# Mutating a minibinder against a phage head closure protein

Our target was a phage head closure protein from Lactobacillales.

Target sequence: DFRNKAEFGTYESMPNKFTGVSVPKFVSKFTLHYKPHTRTLNQQYLAISAGESESGIIVIRHNPKVVEGLAVRLNGTVYNVDKISP

Starting binder: NKEEEEEEDEDELEVRVKLTPRAAYISILDYLNDSKITDSKEAERYLKRFKRALKLMEKQGKKREARYFQRILKRMEKAIKKLKEEEEEEAKSQ

Folding the sequences together gives this model.
Amino acid sequence: DFRNKAEFGTYESMPNKFTGVSVPKFVSKFTLHYKPHTRTLNQQYLAISAGESESGIIVIRHNPKVVEGLAVRLNGTVYNVDKISP
Amino acid sequence: NKEEEEEEDEDELEVRVKLTPRAAYISILDYLNDSKITDSKEAERYLKRFKRALKLMEKQGKKREARYFQRILKRMEKAIKKLKEEEEEEAKSQ
Repeated sequence: DFRNKAEFGTYESMPNKFTGVSVPKFVSKFTLHYKPHTRTLNQQYLAISAGESESGIIVIRHNPKVVEGLAVRLNGTVYNVDKISP
Repeated sequence: NKEEEEEEDEDELEVRVKLTPRAAYISILDYLNDSKITDSKEAERYLKRFKRALKLMEKQGKKREARYFQRILKRMEKAIKKLKEEEEEEAKSQ
């Protein structure tokens, strides 16, 4: 059911030691659990190879903190929250 | 909370998530920053993926974002060059 962790957060400008400049970094603000929708996220390699954005749907319990525009980390990959449907 | 189990479907939300080019390269920068990269060959693999993303952005006409991305790429190249120099110096000492 709701067994998978979703870390919701924002991008904040932080120093990056590898580049020597400040760049946006994902900062987790709160964590919820989700279950995948019937039509789940595609494999990462397919999205990168095609050069197009990958989208998917997850299902969470209602939480007013989840709004469009947040970033969310799922299994180590950061996505943008694009749309929320009741 | 679980006290309303019989109506949990009404308390569910579908959240559409989207992996954008910007989010993808920020994830690469996070990985490079948070991991202990000591292998220049691994870092070069990530640099090549960055360059491919840059070409896609330019092809899509995203000039302003591509300029920002190019500046970061130059910094990555300098960091990798330093890493290679350190690896060569360490190898000569052994």

All structures and outcomes here were computed, so take them as plausible predictions that no measurement has checked.

## 1. A24->E

It seemed that A24->E left predicted affinity for the target higher. Yet neither alanine nor glutamate, here in the binder's second helix, made steady contact with the target, and binder D30 lost its hydrogen bond to the backbone of target F26. The contacts did not explain the gain, but this mutant became the running best.

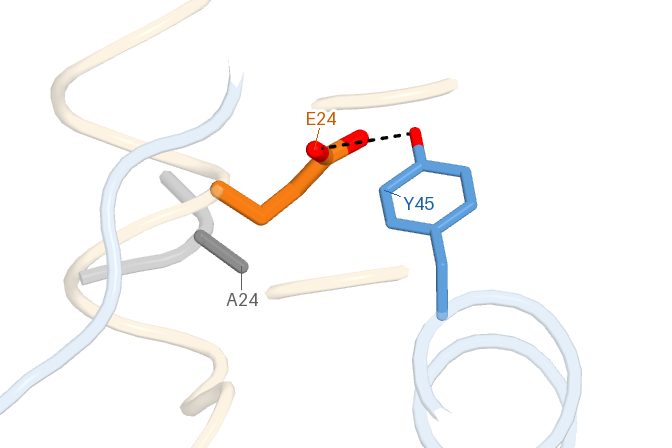
A24->E near target Y45, with the old side chain in gray, the new one in orange and the target in blue. These views use one predicted model apiece and draw its polar contacts as dashes; the discussion ignores those that don't recur across predictions.

## 2. R75->M

When R75->M was introduced, the computed verdict for binding was impairment. In the fourth helix, methionine lay against target T19 and V21, just as arginine had. Elsewhere, binder A23 reached target V78, while binder D30 stopped resting on target K25. Perhaps the site suited a chain with a charged, water-loving tip. Arginine stayed.

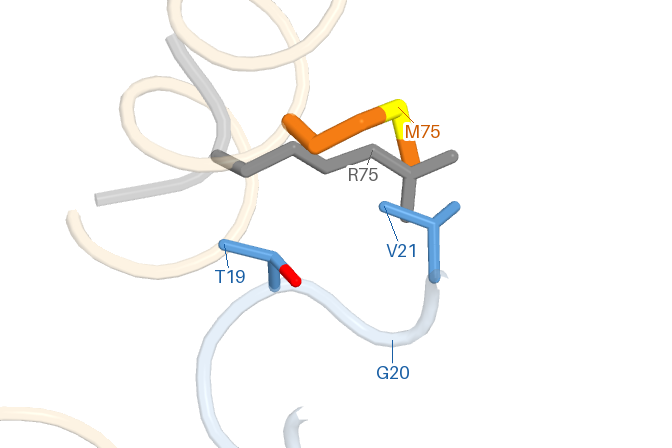
R75->M beside target T19, G20 and V21.

## 3. R16->Q

With R16->Q in place, the target was predicted to be engaged about as well as by the running best. Glutamine gave up the salt bridge to target D82 and the contact with target S55, but this strand position kept its backbone hydrogen bonds to target D82 and K83. That pairing probably mattered more than the charge. The mutation was not kept.

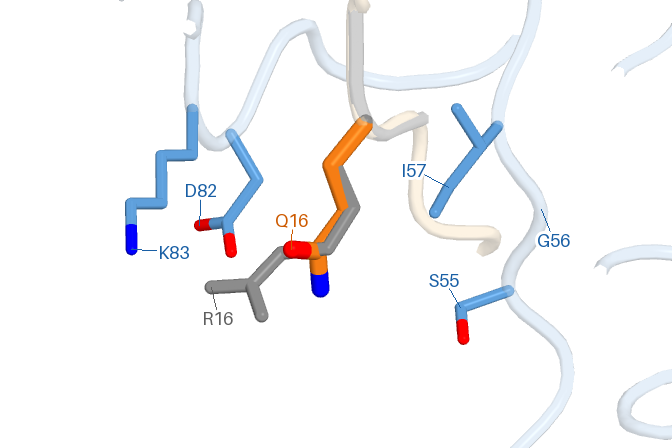
R16->Q with target S55, I57, D82 and K83.

## 4. L32->W

Relative to the running best, L32->W was predicted to be detrimental to binding. Both side chains met target F18 from the second helix, but the surroundings shifted. Binder S27, I72 and R75 gained contacts, while binder L29 and N33 lost theirs with target N16 and binder D30 lost packing against target K25. The bulky indole may have unsettled its neighbours, and leucine was retained.

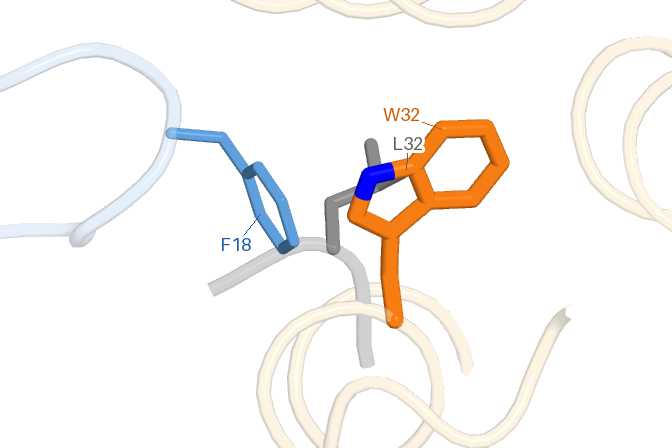
L32->W next to target F18.

## 5. L29->I

L29->I appeared to leave modelled affinity far lower. Leucine, in the second helix, had leaned on target V23 while its backbone hydrogen-bonded to target N16. With isoleucine, the binder could not be placed reliably. How might an isomer do that? Isoleucine branches closer to the backbone, which may have crowded a snug site. Leucine stayed.

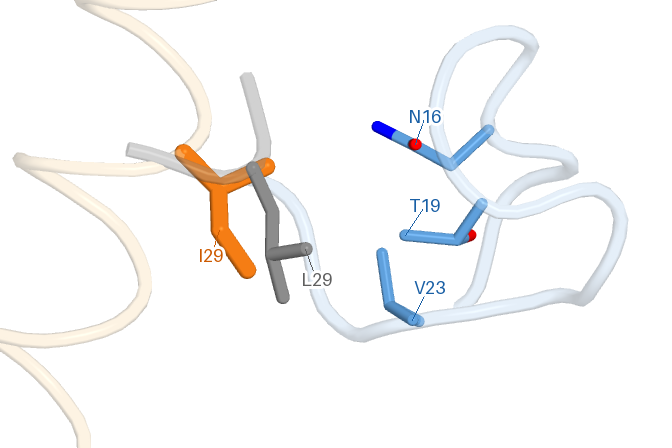
L29->I among target N16, T19 and V23.

## 6. S27->T

Once S27->T was introduced, the predicted verdict for binding was a large improvement. Serine had no stable partner on the target, whereas threonine hydrogen-bonded to the backbone of target V78. Along the same second helix, binder A23 met target V78, binder I26 met target F26, and binder D30 regained its bond to that residue's backbone. Threonine's extra methyl plausibly held the hydroxyl in position and helped seat the helix. This became the running best.

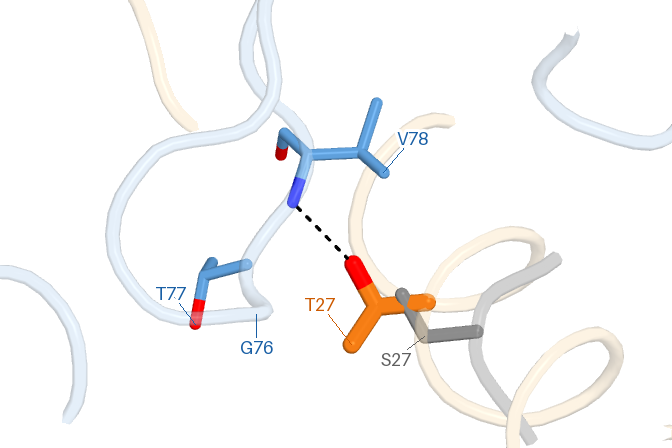
S27->T alongside target G76, T77 and V78.

## 7. V17->I

With V17->I, the modelled binder engaged the target about as well as the running best did. This strand residue kept its backbone pairing with target G56 and its contacts with target V72 and Y79, and now also reached target I58 and L74. The hydrophobic pocket apparently had room for another carbon without rewarding it, and valine remained.

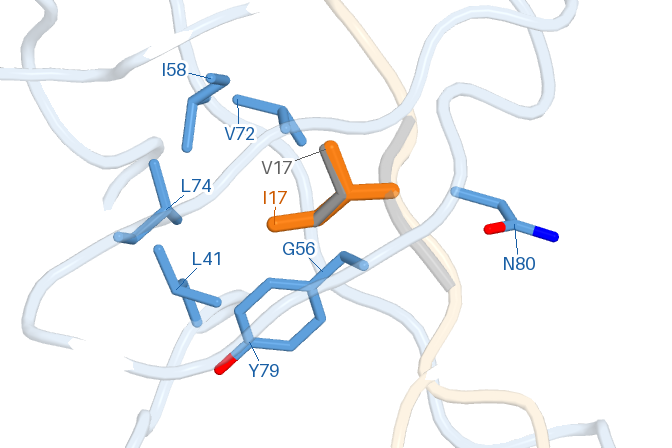
V17->I amid target G56, I58, V72, L74 and Y79.

## 8. R49->K + L56->F

R49->K + L56->F was expected to be highly detrimental to binding, relative to the running best. Neither third-helix position touched the target steadily, before or after. Instead, binder A23 lost contact with target V78, and binder I26 with target K25 and F26. That suggested an indirect disturbance of the second helix, which we could not assign to either mutation alone. Both were dropped.

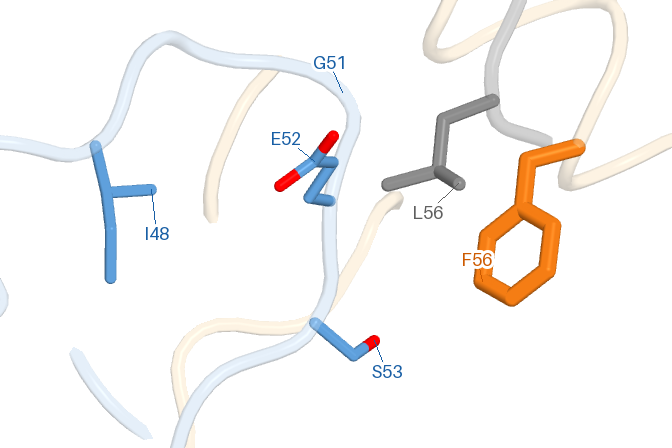
L56->F near target I48, G51, E52 and S53.

## 9. A23->K

It seemed that A23->K left computed affinity much lower. Alanine had tucked its methyl against target V78 from the second helix, and with lysine no trustworthy arrangement of the complex emerged. A long, charged chain was probably hard to accommodate where a methyl had fitted. Alanine was kept.

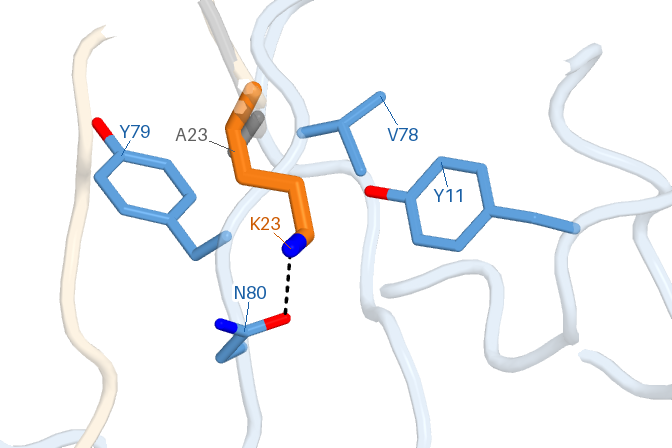
A23->K with target Y11, V78, Y79 and N80.

## 10. T20->I + A43->V

When T20->I + A43->V was introduced, the predicted verdict for binding was severe impairment. Binder T20, in the loop after the strand, had only grazed target N80, and binder A43, in the third helix, had just brushed target F18. The mutant's position on the target was uncertain. Those faint contacts neither explained the loss nor singled out a mutation, and the pair was discarded.

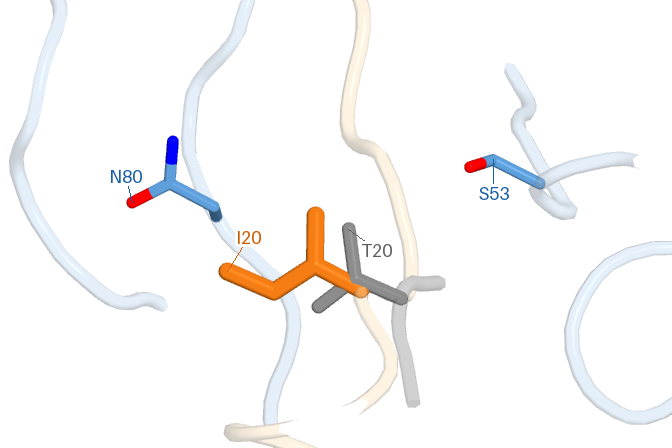
T20->I near target S53 and N80.

## 11. V15->E

With V15->E in place, predicted engagement of the target was far worse than for the running best. Valine had paired with the backbone of target I58 and nestled among target I58, I60 and V81. Glutamate yielded no dependable model of the complex, probably because it brought a charge to the strand's greasy face, where shedding water would be costly. Valine stayed.

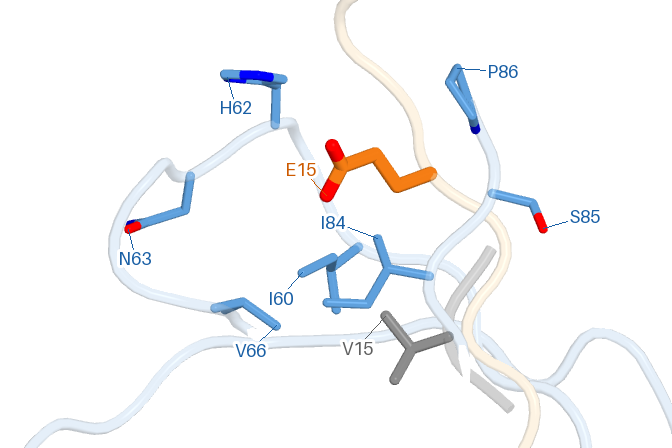
V15->E laid onto the earlier design's pose, with target I60, H62, V66, I84 and P86.

## 12. L13->F

Relative to the running best, L13->F was predicted to be neutral for binding. The strand still paired with target I60, and the ring, like leucine, met target H62, I84 and P86. It traded side-chain contact with target I60 for target S85, while binder L19 and E24 reached target A47 and I48, respectively. Either hydrophobic side chain seemed to serve, and leucine remained.

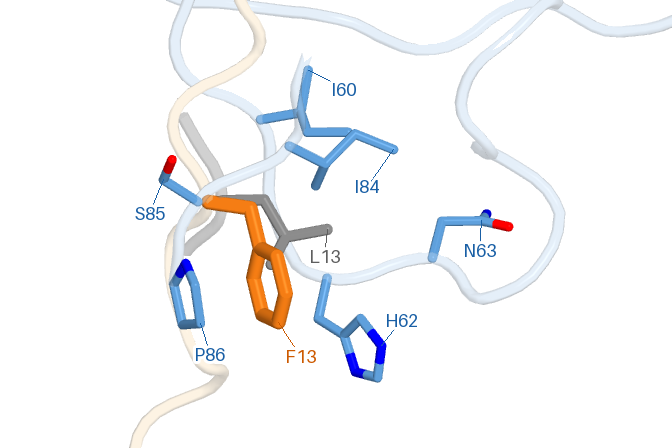
L13->F beside target I60, H62, I84, S85 and P86.

## 13. L19->N + I26->V

L19->N + I26->V appeared to leave predicted affinity higher. In the loop, asparagine preserved leucine's backbone pairing with target E54 and its contact with target Y79. It added a hydrogen bond to the backbone of target L46, another from its own backbone to target S53, and packing against target L46 and I48. In the second helix, valine kept all of isoleucine's partners.

Nearby, binder T20, E24 and T27 settled against target N80, I48 and T77, respectively. The new polar network was a tempting explanation, but neither mutation was tested alone. Both entered the running best.

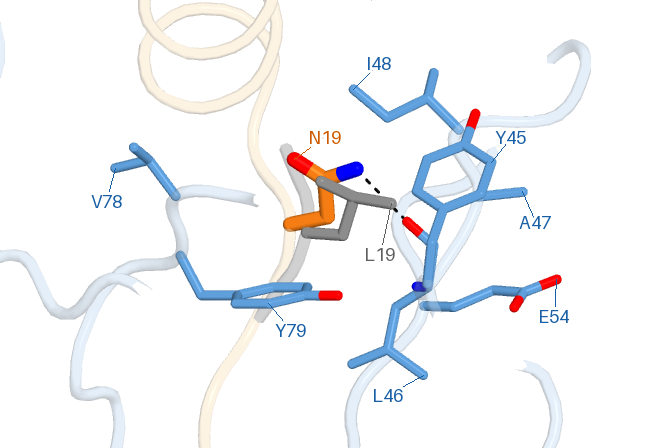
L19->N among target L46, I48, E54 and Y79.

## 14. I72->V

When I72->V was introduced, the computed verdict for binding was essentially no change. The shorter side chain still reached target V23 from the fourth helix, although binder L56 lost touch with target S53. Isoleucine's extra carbon apparently contributed little, and the running best stood.

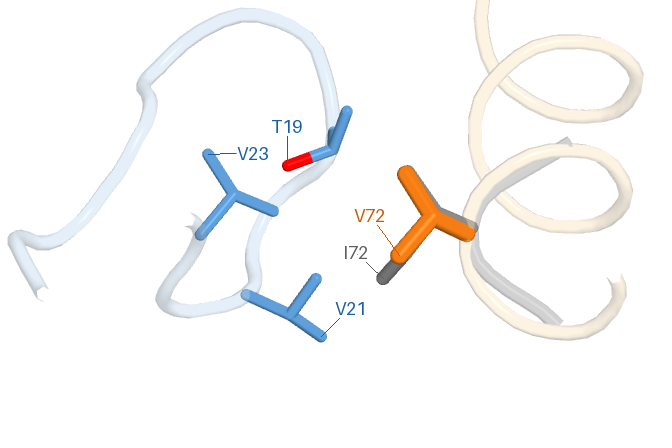
I72->V near target T19, V21 and V23.

## 15. A23->G

With A23->G in place, the target was predicted to be engaged far less well than by the running best. Alanine had sat against target V78 and Y79, while glycine merely skimmed target Y11 and V78. Binder V17 and K18 also lost packing, though binder E14 and D30 gained contacts. Glycine probably left a gap and loosened the helix. Recall that lysine had also fared badly here: a methyl seemed to be the size that fitted, and alanine stayed.

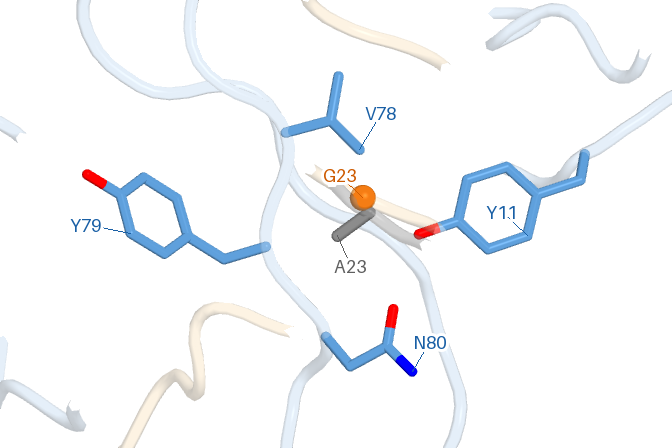
A23->G with target Y11, V78, Y79 and N80.

## 16. L56->Q

L56->Q was expected to be neutral for binding, relative to the running best. By now this third-helix leucine lay across target I48, G51, E52 and S53. Glutamine held none of them steadily, and binder V17, K18 and N19 lost contacts too. Notice how poorly those losses foretold the outcome; the patch may have been peripheral. Leucine was retained.

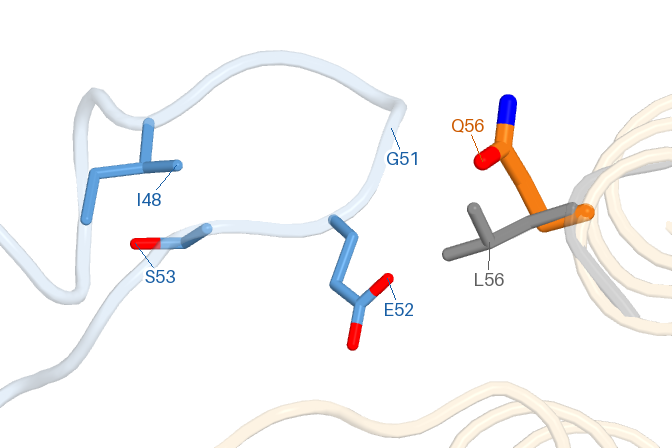
L56->Q beside target I48, G51, E52 and S53.

## 17. I37->P

It seemed that I37->P left modelled affinity about where it was. Proline took over isoleucine's contact with target F18, although binder D34 lost its salt bridge to target K25. A loop can often accept proline's rigid backbone, and the ring presumably offered enough nonpolar surface. The mutation was not carried forward.

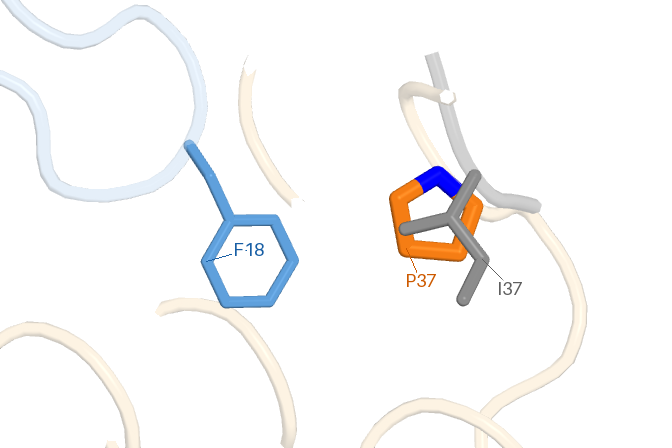
I37->P next to target F18.

## 18. R22->Q

With R22->Q introduced, the predicted verdict for binding was no real change. Both side chains rested on target Y11 from the second helix, and binder T20 gained a hydrogen bond to target N80. Contact with the tyrosine apparently needed no positive charge. The running best kept its arginine.

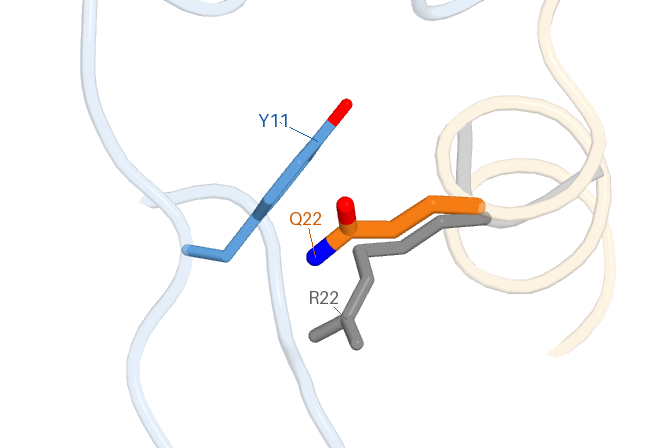
R22->Q next to target Y11.

## 19. K59->L

With K59->L in place, computed engagement of the target roughly matched that of the running best. Lysine had reached from the third helix to target G51, which leucine scarcely touched, and binder V17 lost contact with target I58. As with L56->Q, this edge of the interface seemed to bear little load. Lysine remained.

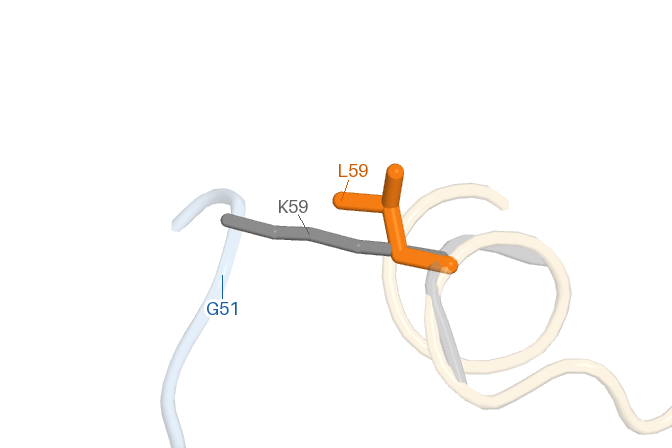
K59->L near target G51.

## What this target wants from a binder

The best design overall carried L19->N + A24->E + I26->V + S27->T, and its predicted binding was far better than that of the starting binder.

Final sequence: NKEEEEEEDEDELEVRVKNTPRAEYVTILDYLNDSKITDSKEAERYLKRFKRALKLMEKQGKKREARYFQRILKRMEKAIKKLKEEEEEEAKSQ

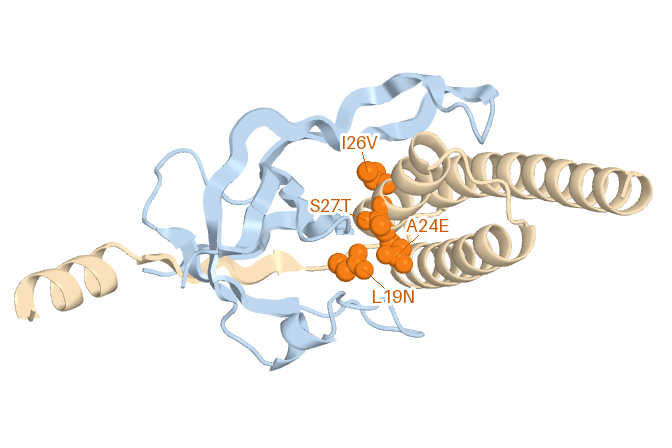
The final complex, with the target in pale blue, the binder in pale orange and the side chains that differ from the start as orange spheres.

So what did the predictions favor? First, a binder strand paired backbone to backbone with the target, carrying hydrophobic side chains at positions 13, 15 and 17. Somewhat larger ones were tolerated at 13 and 17, and the charge at 16 was dispensable.

Second, they favored a closely seated second helix, with alanine at binder position 23, leucine at 29 and, in the largest single gain, threonine at 27 bonding to the backbone of target V78. Binder N19 and V26 were favored as a pair. So was binder E24 on its own, which in the final model hydrogen-bonded to target Y45 and touched target I48.

Third, they favored keeping binder L32 in the nonpolar group around target F18, alongside binder I37, M76, A79 and I80, and keeping binder R75 against target T19 and V21.

The predictions argued against glutamate at binder position 15, lysine or glycine at 23, isoleucine at 29, tryptophan at 32 and methionine at 75, and against the pairs R49->K + L56->F and T20->I + A43->V. Where this binder lay close to the target, they seemed to favor precise shape and well-placed hydrogen bonds over added bulk.